Interviewer: The target is a thioredoxin domain-containing protein from a Flavobacteriales bacterium.

Target sequence: MNDRKTHPKLNYINIFLVTLHMGLPIITKIENRKQFQQYLETNPGVFVVKFGAPWCAPCKVIEDKVHDYFDAMPDNVQCANINIDECLDVYGFLKTKKMIKGIPALLAYFQGNEHYIPDEFIDGTKDEDLKHFFTAVLEEAQG

Starting nanobody, numbered sequentially along the chain: QVQLQESGGGLVQPGGSLRLSCAASGTIFGFRVSGWYRQAPGKERELVASINRRGITGYAESVEGRFTISRDNVKNTLYLQMNSLKPEDTAMYYCRDSRVTSWGQGTQVTVSS

Predicted complex (target, then binder):
Amino acid sequence: MNDRKTHPKLNYINIFLVTLHMGLPIITKIENRKQFQQYLETNPGVFVVKFGAPWCAPCKVIEDKVHDYFDAMPDNVQCANINIDECLDVYGFLKTKKMIKGIPALLAYFQGNEHYIPDEFIDGTKDEDLKHFFTAVLEEAQG
Amino acid sequence: QVQLQESGGGLVQPGGSLRLSCAASGTIFGFRVSGWYRQAPGKERELVASINRRGITGYAESVEGRFTISRDNVKNTLYLQMNSLKPEDTAMYYCRDSRVTSWGQGTQVTVSS
């Protein structure tokens, strides 16, 4: 059972504030490279993109963990969860440029980075890699 | 505060080579995602090459195979080695690190016979 709403020293206002700060809505579609570029240019702090697919068994291994990480991100982290079958232009471009070897993949772009080369990335499903990646994202977001 | 200063431009014949330098001044330690941009008269500024903290590089198609971006984190210097230069490479060249929001004065590269 997931008990994500329970905190030590909670009172009614603290519970309310924690619930209200669940982060920005997760982006599920990036139409083309132009829109991808727009997200980099309007980056509120960190832009995080996960590439996966419904049929990808390794993607399912990390699905819940990544969802939990995304839900925990502050308001200046924009997360995207992209099905590659619906994002052929961006995924194809990044794969041709060798920024992505396969799925699942996670890329992070820090504010000010308006180029396709990410600041941080992982390919694969290792828990230590996920922790490292999201730690770097949080450190950048918090200043 | 950090400023980046471009140098190494000049006049060169087609097929020639130049090496541009981008020196960081101020208290910067380690580059983030950094890159070289260029702007020809009457054109928009375009990304030419970039490199991230881990050394992964990317290039515009028009320069791939001819240009090489590199950096020296000890000297806080970004480089662009430009080989097999063509007249269409003529432009003002600028460097940028993702933490810096302003542009420098650039360094002019002119390729003509």

Designer: Every structure and effect here is computed rather than measured, with outcomes drawn from comparisons of predicted interfaces.

Interviewer: The first step is V33H/S50M/R54I in the nanobody. What do the original residues touch?

Designer: V33, in CDR1, rests against target N113 and D119. In CDR2, S50 hydrogen-bonds to target H115, while R54 lies against target F121 and hydrogen-bonds to its backbone. Predicted affinity decreases sharply, and no reliable pose emerges. Losing the polar side chains may matter, but the effects cannot be separated. The start remains the reference.

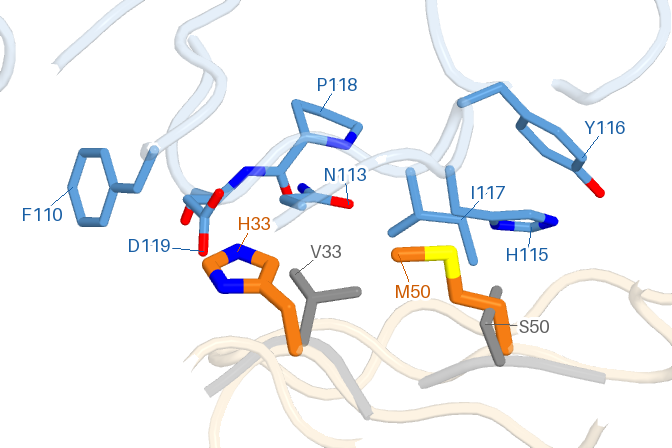
V33H/S50M overlaid on the earlier pose near target N113, H115 and D119, with old side chains gray, new ones orange and target residues blue. In every panel, a dashed line is a polar contact in that particular model; only those that persist from model to model count as bonds in the text.

Interviewer: What about R32K/S50T/I51V?

Designer: R32, in CDR1, forms a salt bridge with target E140, S50 bonds to target H115, and I51, in CDR2, grazes target I117. The variant ranks far lower and has no dependable placement. All three replacements are conservative, so exact reach and shape may matter here.

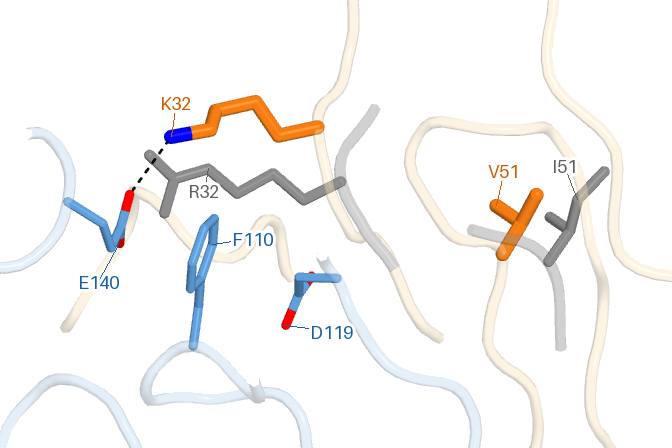
R32K/I51V with target F110, D119 and E140.

Interviewer: And S50Y/S98L?

Designer: S50 meets target H115, and S98, in CDR3, sits against the target loop at G112 and N113. Predicted binding is much weaker, with the pose uncertain. Both serines give way to bulky side chains, so crowding at either site is plausible.

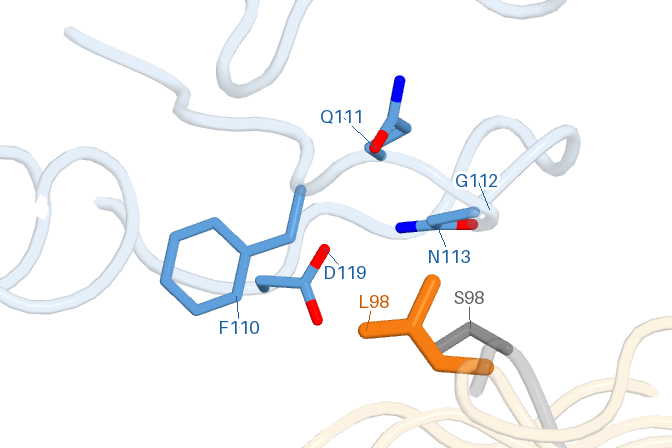
S98L overlaid on the earlier pose near target G112 and N113.

Interviewer: What does N52G do?

Designer: N52, in CDR2, packs against target I117 and hydrogen-bonds to the backbone of target P118. The replacement is expected to hurt, and leaves the complex unresolved. Glycine has no side chain to supply such contacts, and may also loosen the loop.

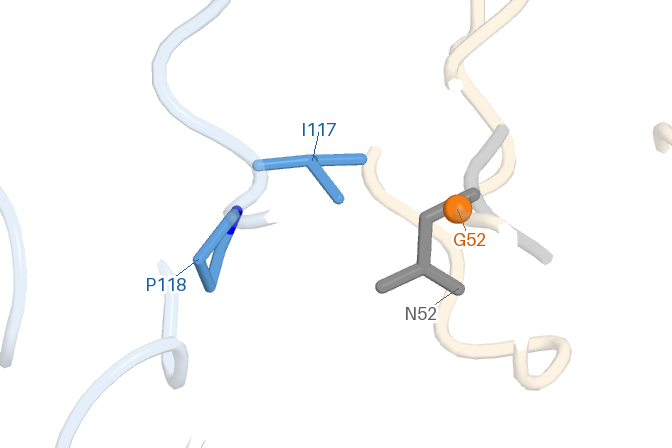
N52G with target I117 and P118.

Interviewer: How about I56F?

Designer: I56, also in CDR2, lies on a hydrophobic patch formed by target M99 and F121. Phenylalanine underperforms in silico, without a trustworthy pose. It is hydrophobic too, so the difficulty is probably the shape of its rigid ring.

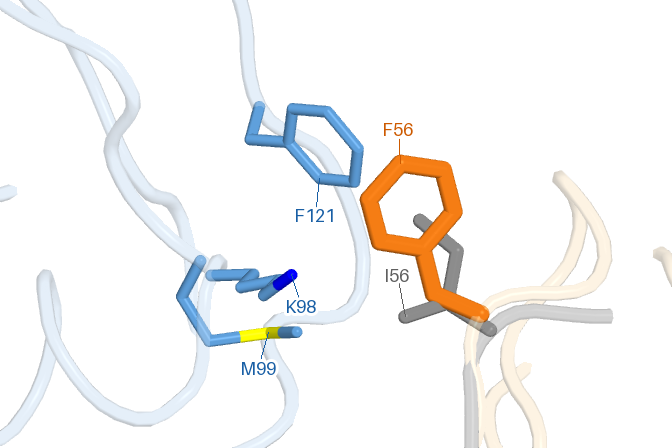
I56F with target K98, M99 and F121.

Interviewer: Next is R32H/S50L/R54L.

Designer: These residues hold the salt bridge to target E140 and the hydrogen bonds to target H115 and the F121 backbone. Predicted affinity decreases steeply, and no clear binding mode remains. Histidine is short and mostly neutral, and leucine's side chain cannot hydrogen-bond, so any of the three could contribute.

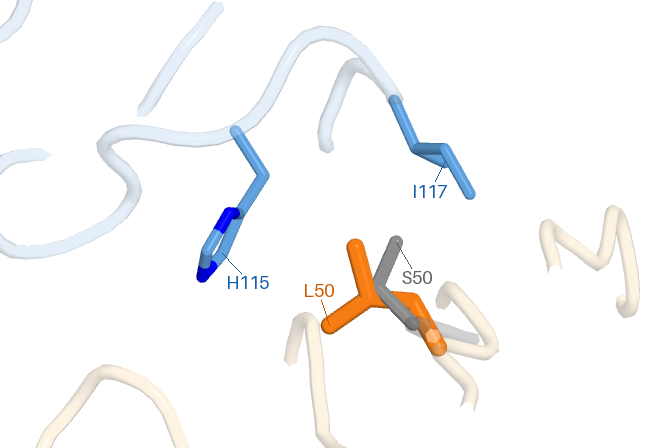
S50L with target H115 and I117.

Interviewer: What happens with R53K?

Designer: R53, in CDR2, only brushes target F110 and E120. The variant ranks higher and becomes the reference. K53 forms a salt bridge with E120, while the nanobody's V33 gains packing against target I117 and a backbone hydrogen bond to target D119. The charge is unchanged, so lysine's shorter side chain may simply sit better beside E120 in this loop.

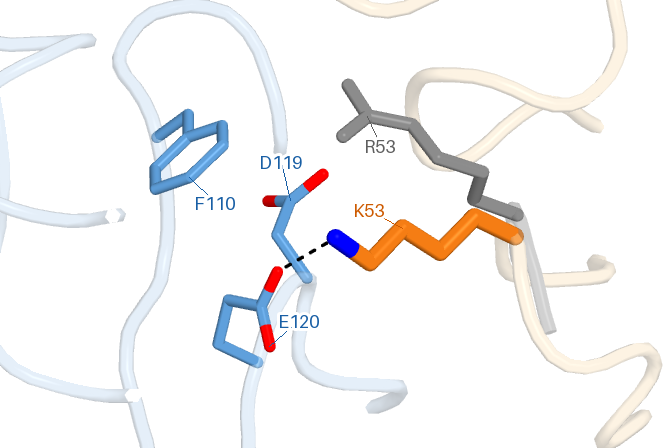
R53K with target F110, D119 and E120.

Interviewer: With K53 carried forward, what about V33L/S50N?

Designer: V33 now touches target N113, I117 and D119, and S50 rests against target H115 and I117. The pair is expected to hurt considerably, and no convincing pose is found. Both side chains grow beside the same stretch of target, which may have little spare room.

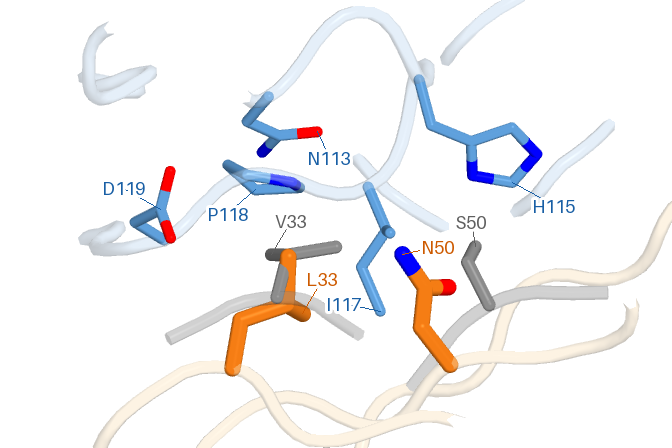
V33L/S50N with target N113, H115, I117 and D119.

Interviewer: And G58K?

Designer: G58, in CDR2, makes only glancing contact with target Y116 and I117. Lysine ranks much lower, with no settled placement. Glycine may be what lets the two chains approach closely, and a new positive charge near target K97 could also be unfavorable.

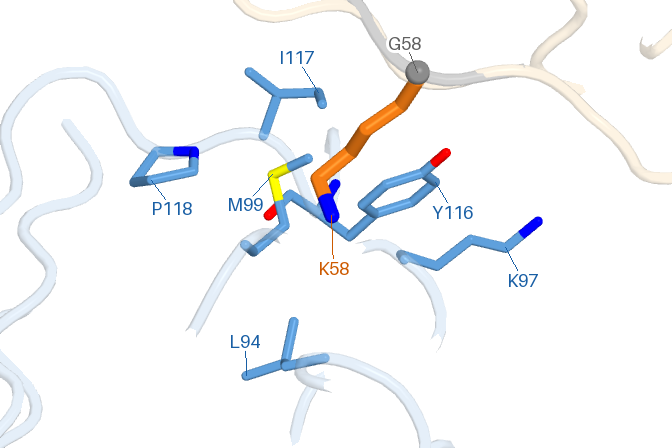
G58K overlaid on the earlier pose near target K97, Y116 and I117.

Interviewer: How does S34R/S50V/R54K fare?

Designer: S34, in CDR1, has no consistent target contact, and S50 sits against target H115 and I117. R54 keeps its contacts with target F121 and, in this reference, also forms a salt bridge with target E120. Predicted binding is far weaker, and the pose is unreliable. A large charged residue at 34, the lost hydroxyl at 50 or the shorter reach at 54 could each be responsible.

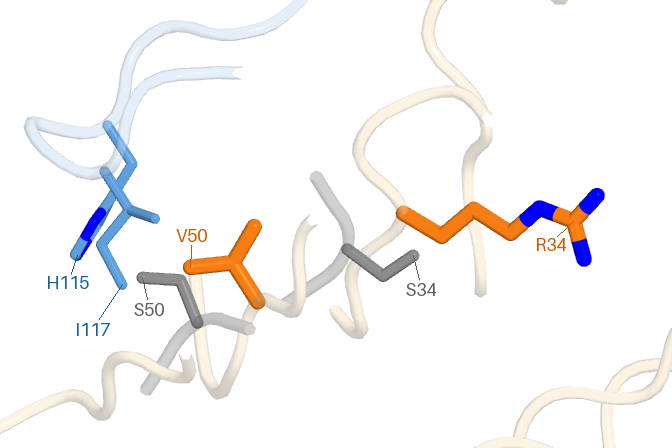
S34R/S50V with target H115 and I117.

Interviewer: What about S34W/N52Q?

Designer: S34 has no regular partner on the target, while N52 bonds to the backbone of target P118. This variant underperforms badly in silico and lacks a credible pose. Glutamine keeps the amide but may overshoot that backbone, and tryptophan could disturb the nanobody's own packing.

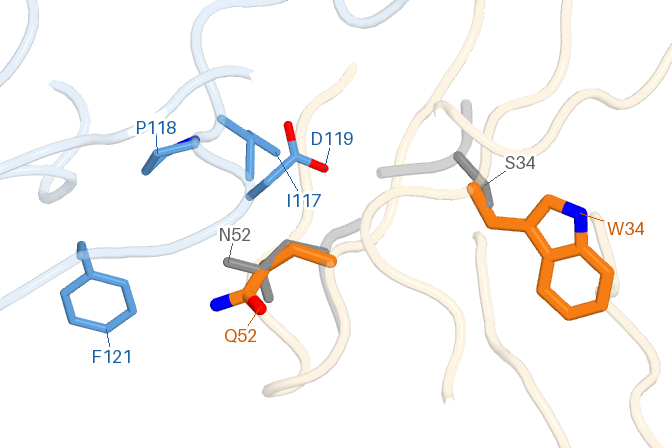
S34W/N52Q with target I117, P118 and D119.

Interviewer: And R32W?

Designer: In the reference, R32 leans on target F110 as well as pairing with target E140. Predicted affinity decreases greatly, leaving the docking uncertain. Tryptophan could in principle pack against F110 but cannot form a salt bridge, which suggests that arginine's charge and reach matter.

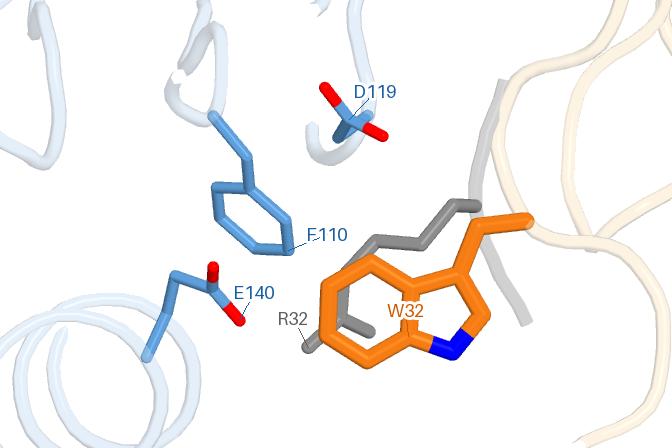
R32W overlaid on the earlier pose near target F110, D119 and E140.

Interviewer: What comes of R32M/V33H?

Designer: R32 contacts target F110 and E140, and V33 fits against target N113, I117 and D119. The design ranks far lower, with no reliable pose. Methionine offers length without charge, and histidine puts a polar ring where a compact side chain sits. Either could explain it.

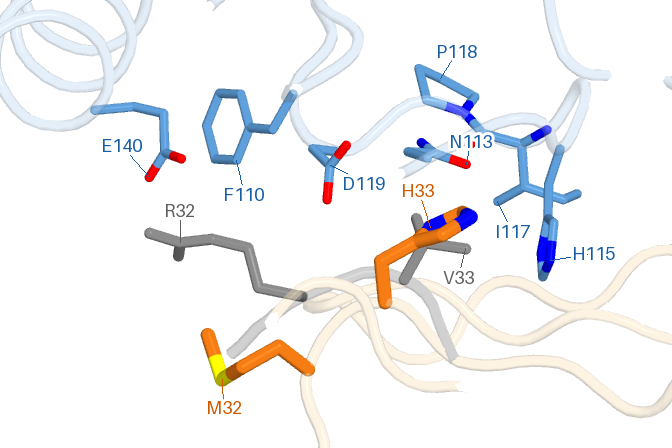
R32M/V33H overlaid on the earlier pose near target F110, N113, D119 and E140.

Interviewer: Next comes I56M/S98T.

Designer: I56 packs against target M99 and F121, and S98 against target G112. Predicted binding is stronger, so both replacements enter the reference. M56 and T98 keep the same partners, so the contacts alone do not explain the gain. Flexible methionine may adapt to the patch better than isoleucine or phenylalanine, or threonine's extra methyl may improve the fit.

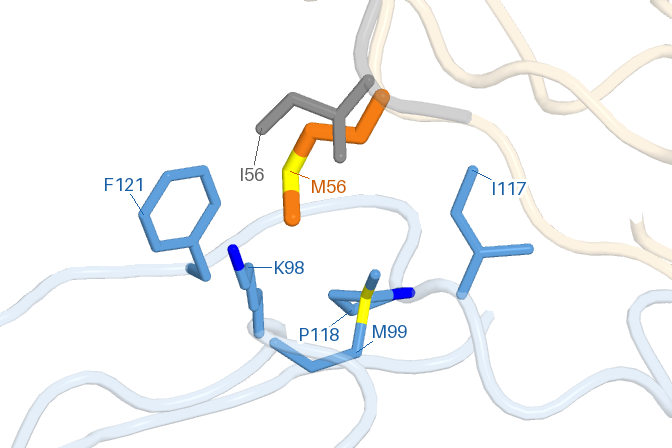
I56M with target M99, P118 and F121.

Interviewer: And K53R/R54Q/G55V?

Designer: K53 and R54 both form salt bridges with target E120, R54 also engages target F121, and their CDR2 neighbor G55 has no stable contact. The combination outperforms the reference in silico and replaces it. Q54 retains the packing on F121 and the bond to its backbone, but the E120 bridges go, and neither R53 nor V55 touches the target consistently.

In the nanobody framework, Y37 gains a hydrogen bond to target H115, while S50 loses one to that residue and E64 loses its salt bridge to target K97. The interface may be settling slightly differently, but these contacts do not clearly explain the gain, and no single replacement can be credited.

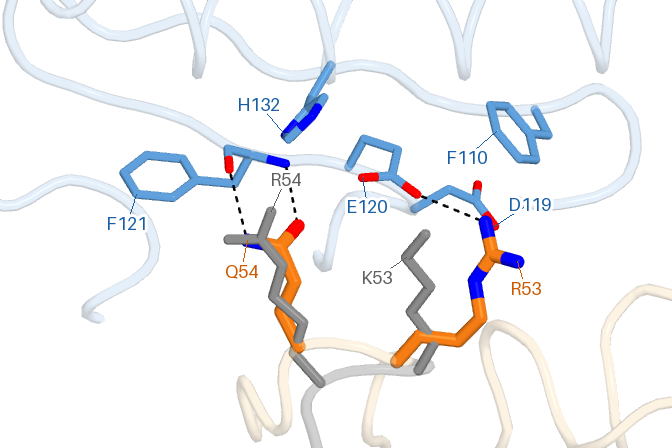
K53R/R54Q with target F110, E120 and F121.

Interviewer: Which design is best overall?

Designer: That last one, which carries R54Q/G55V/I56M/S98T, with position 53 back to arginine. It ranks far higher than the start, and its predicted interface is moderately confident.

Final sequence: QVQLQESGGGLVQPGGSLRLSCAASGTIFGFRVSGWYRQAPGKERELVASINRQVMTGYAESVEGRFTISRDNVKNTLYLQMNSLKPEDTAMYYCRDTRVTSWGQGTQVTVSS

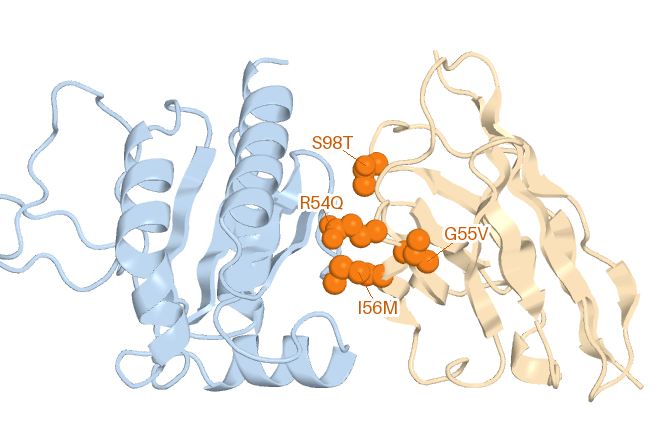
The final complex, with the target pale blue, the nanobody pale orange and side chains differing from the start as orange spheres.

Interviewer: So what does this target want from a binder?

Designer: The predictions favor a close fit along target G112 to F121, with arginine at nanobody position 32 reaching target E140. Compact V33 rests on target N113 and D119, and framework Y37 and L47 meet target H115. The target's backbone is met by polar side chains, N52 at P118 and glutamine or arginine at 54 beside F121. Flexible, hydrophobic M56 covers target M99, P118 and F121, and small T98 suits target G112 and N113. Salt bridges to target E120 appear optional.

The predictions disfavor tryptophan at 32, glycine at 52, phenylalanine at 56 and lysine at 58, each tested alone. They also lean toward keeping V33, S34 and S50 small. Every variant enlarging one of them ranks far lower, though always with other replacements present, so that lesson is less certain.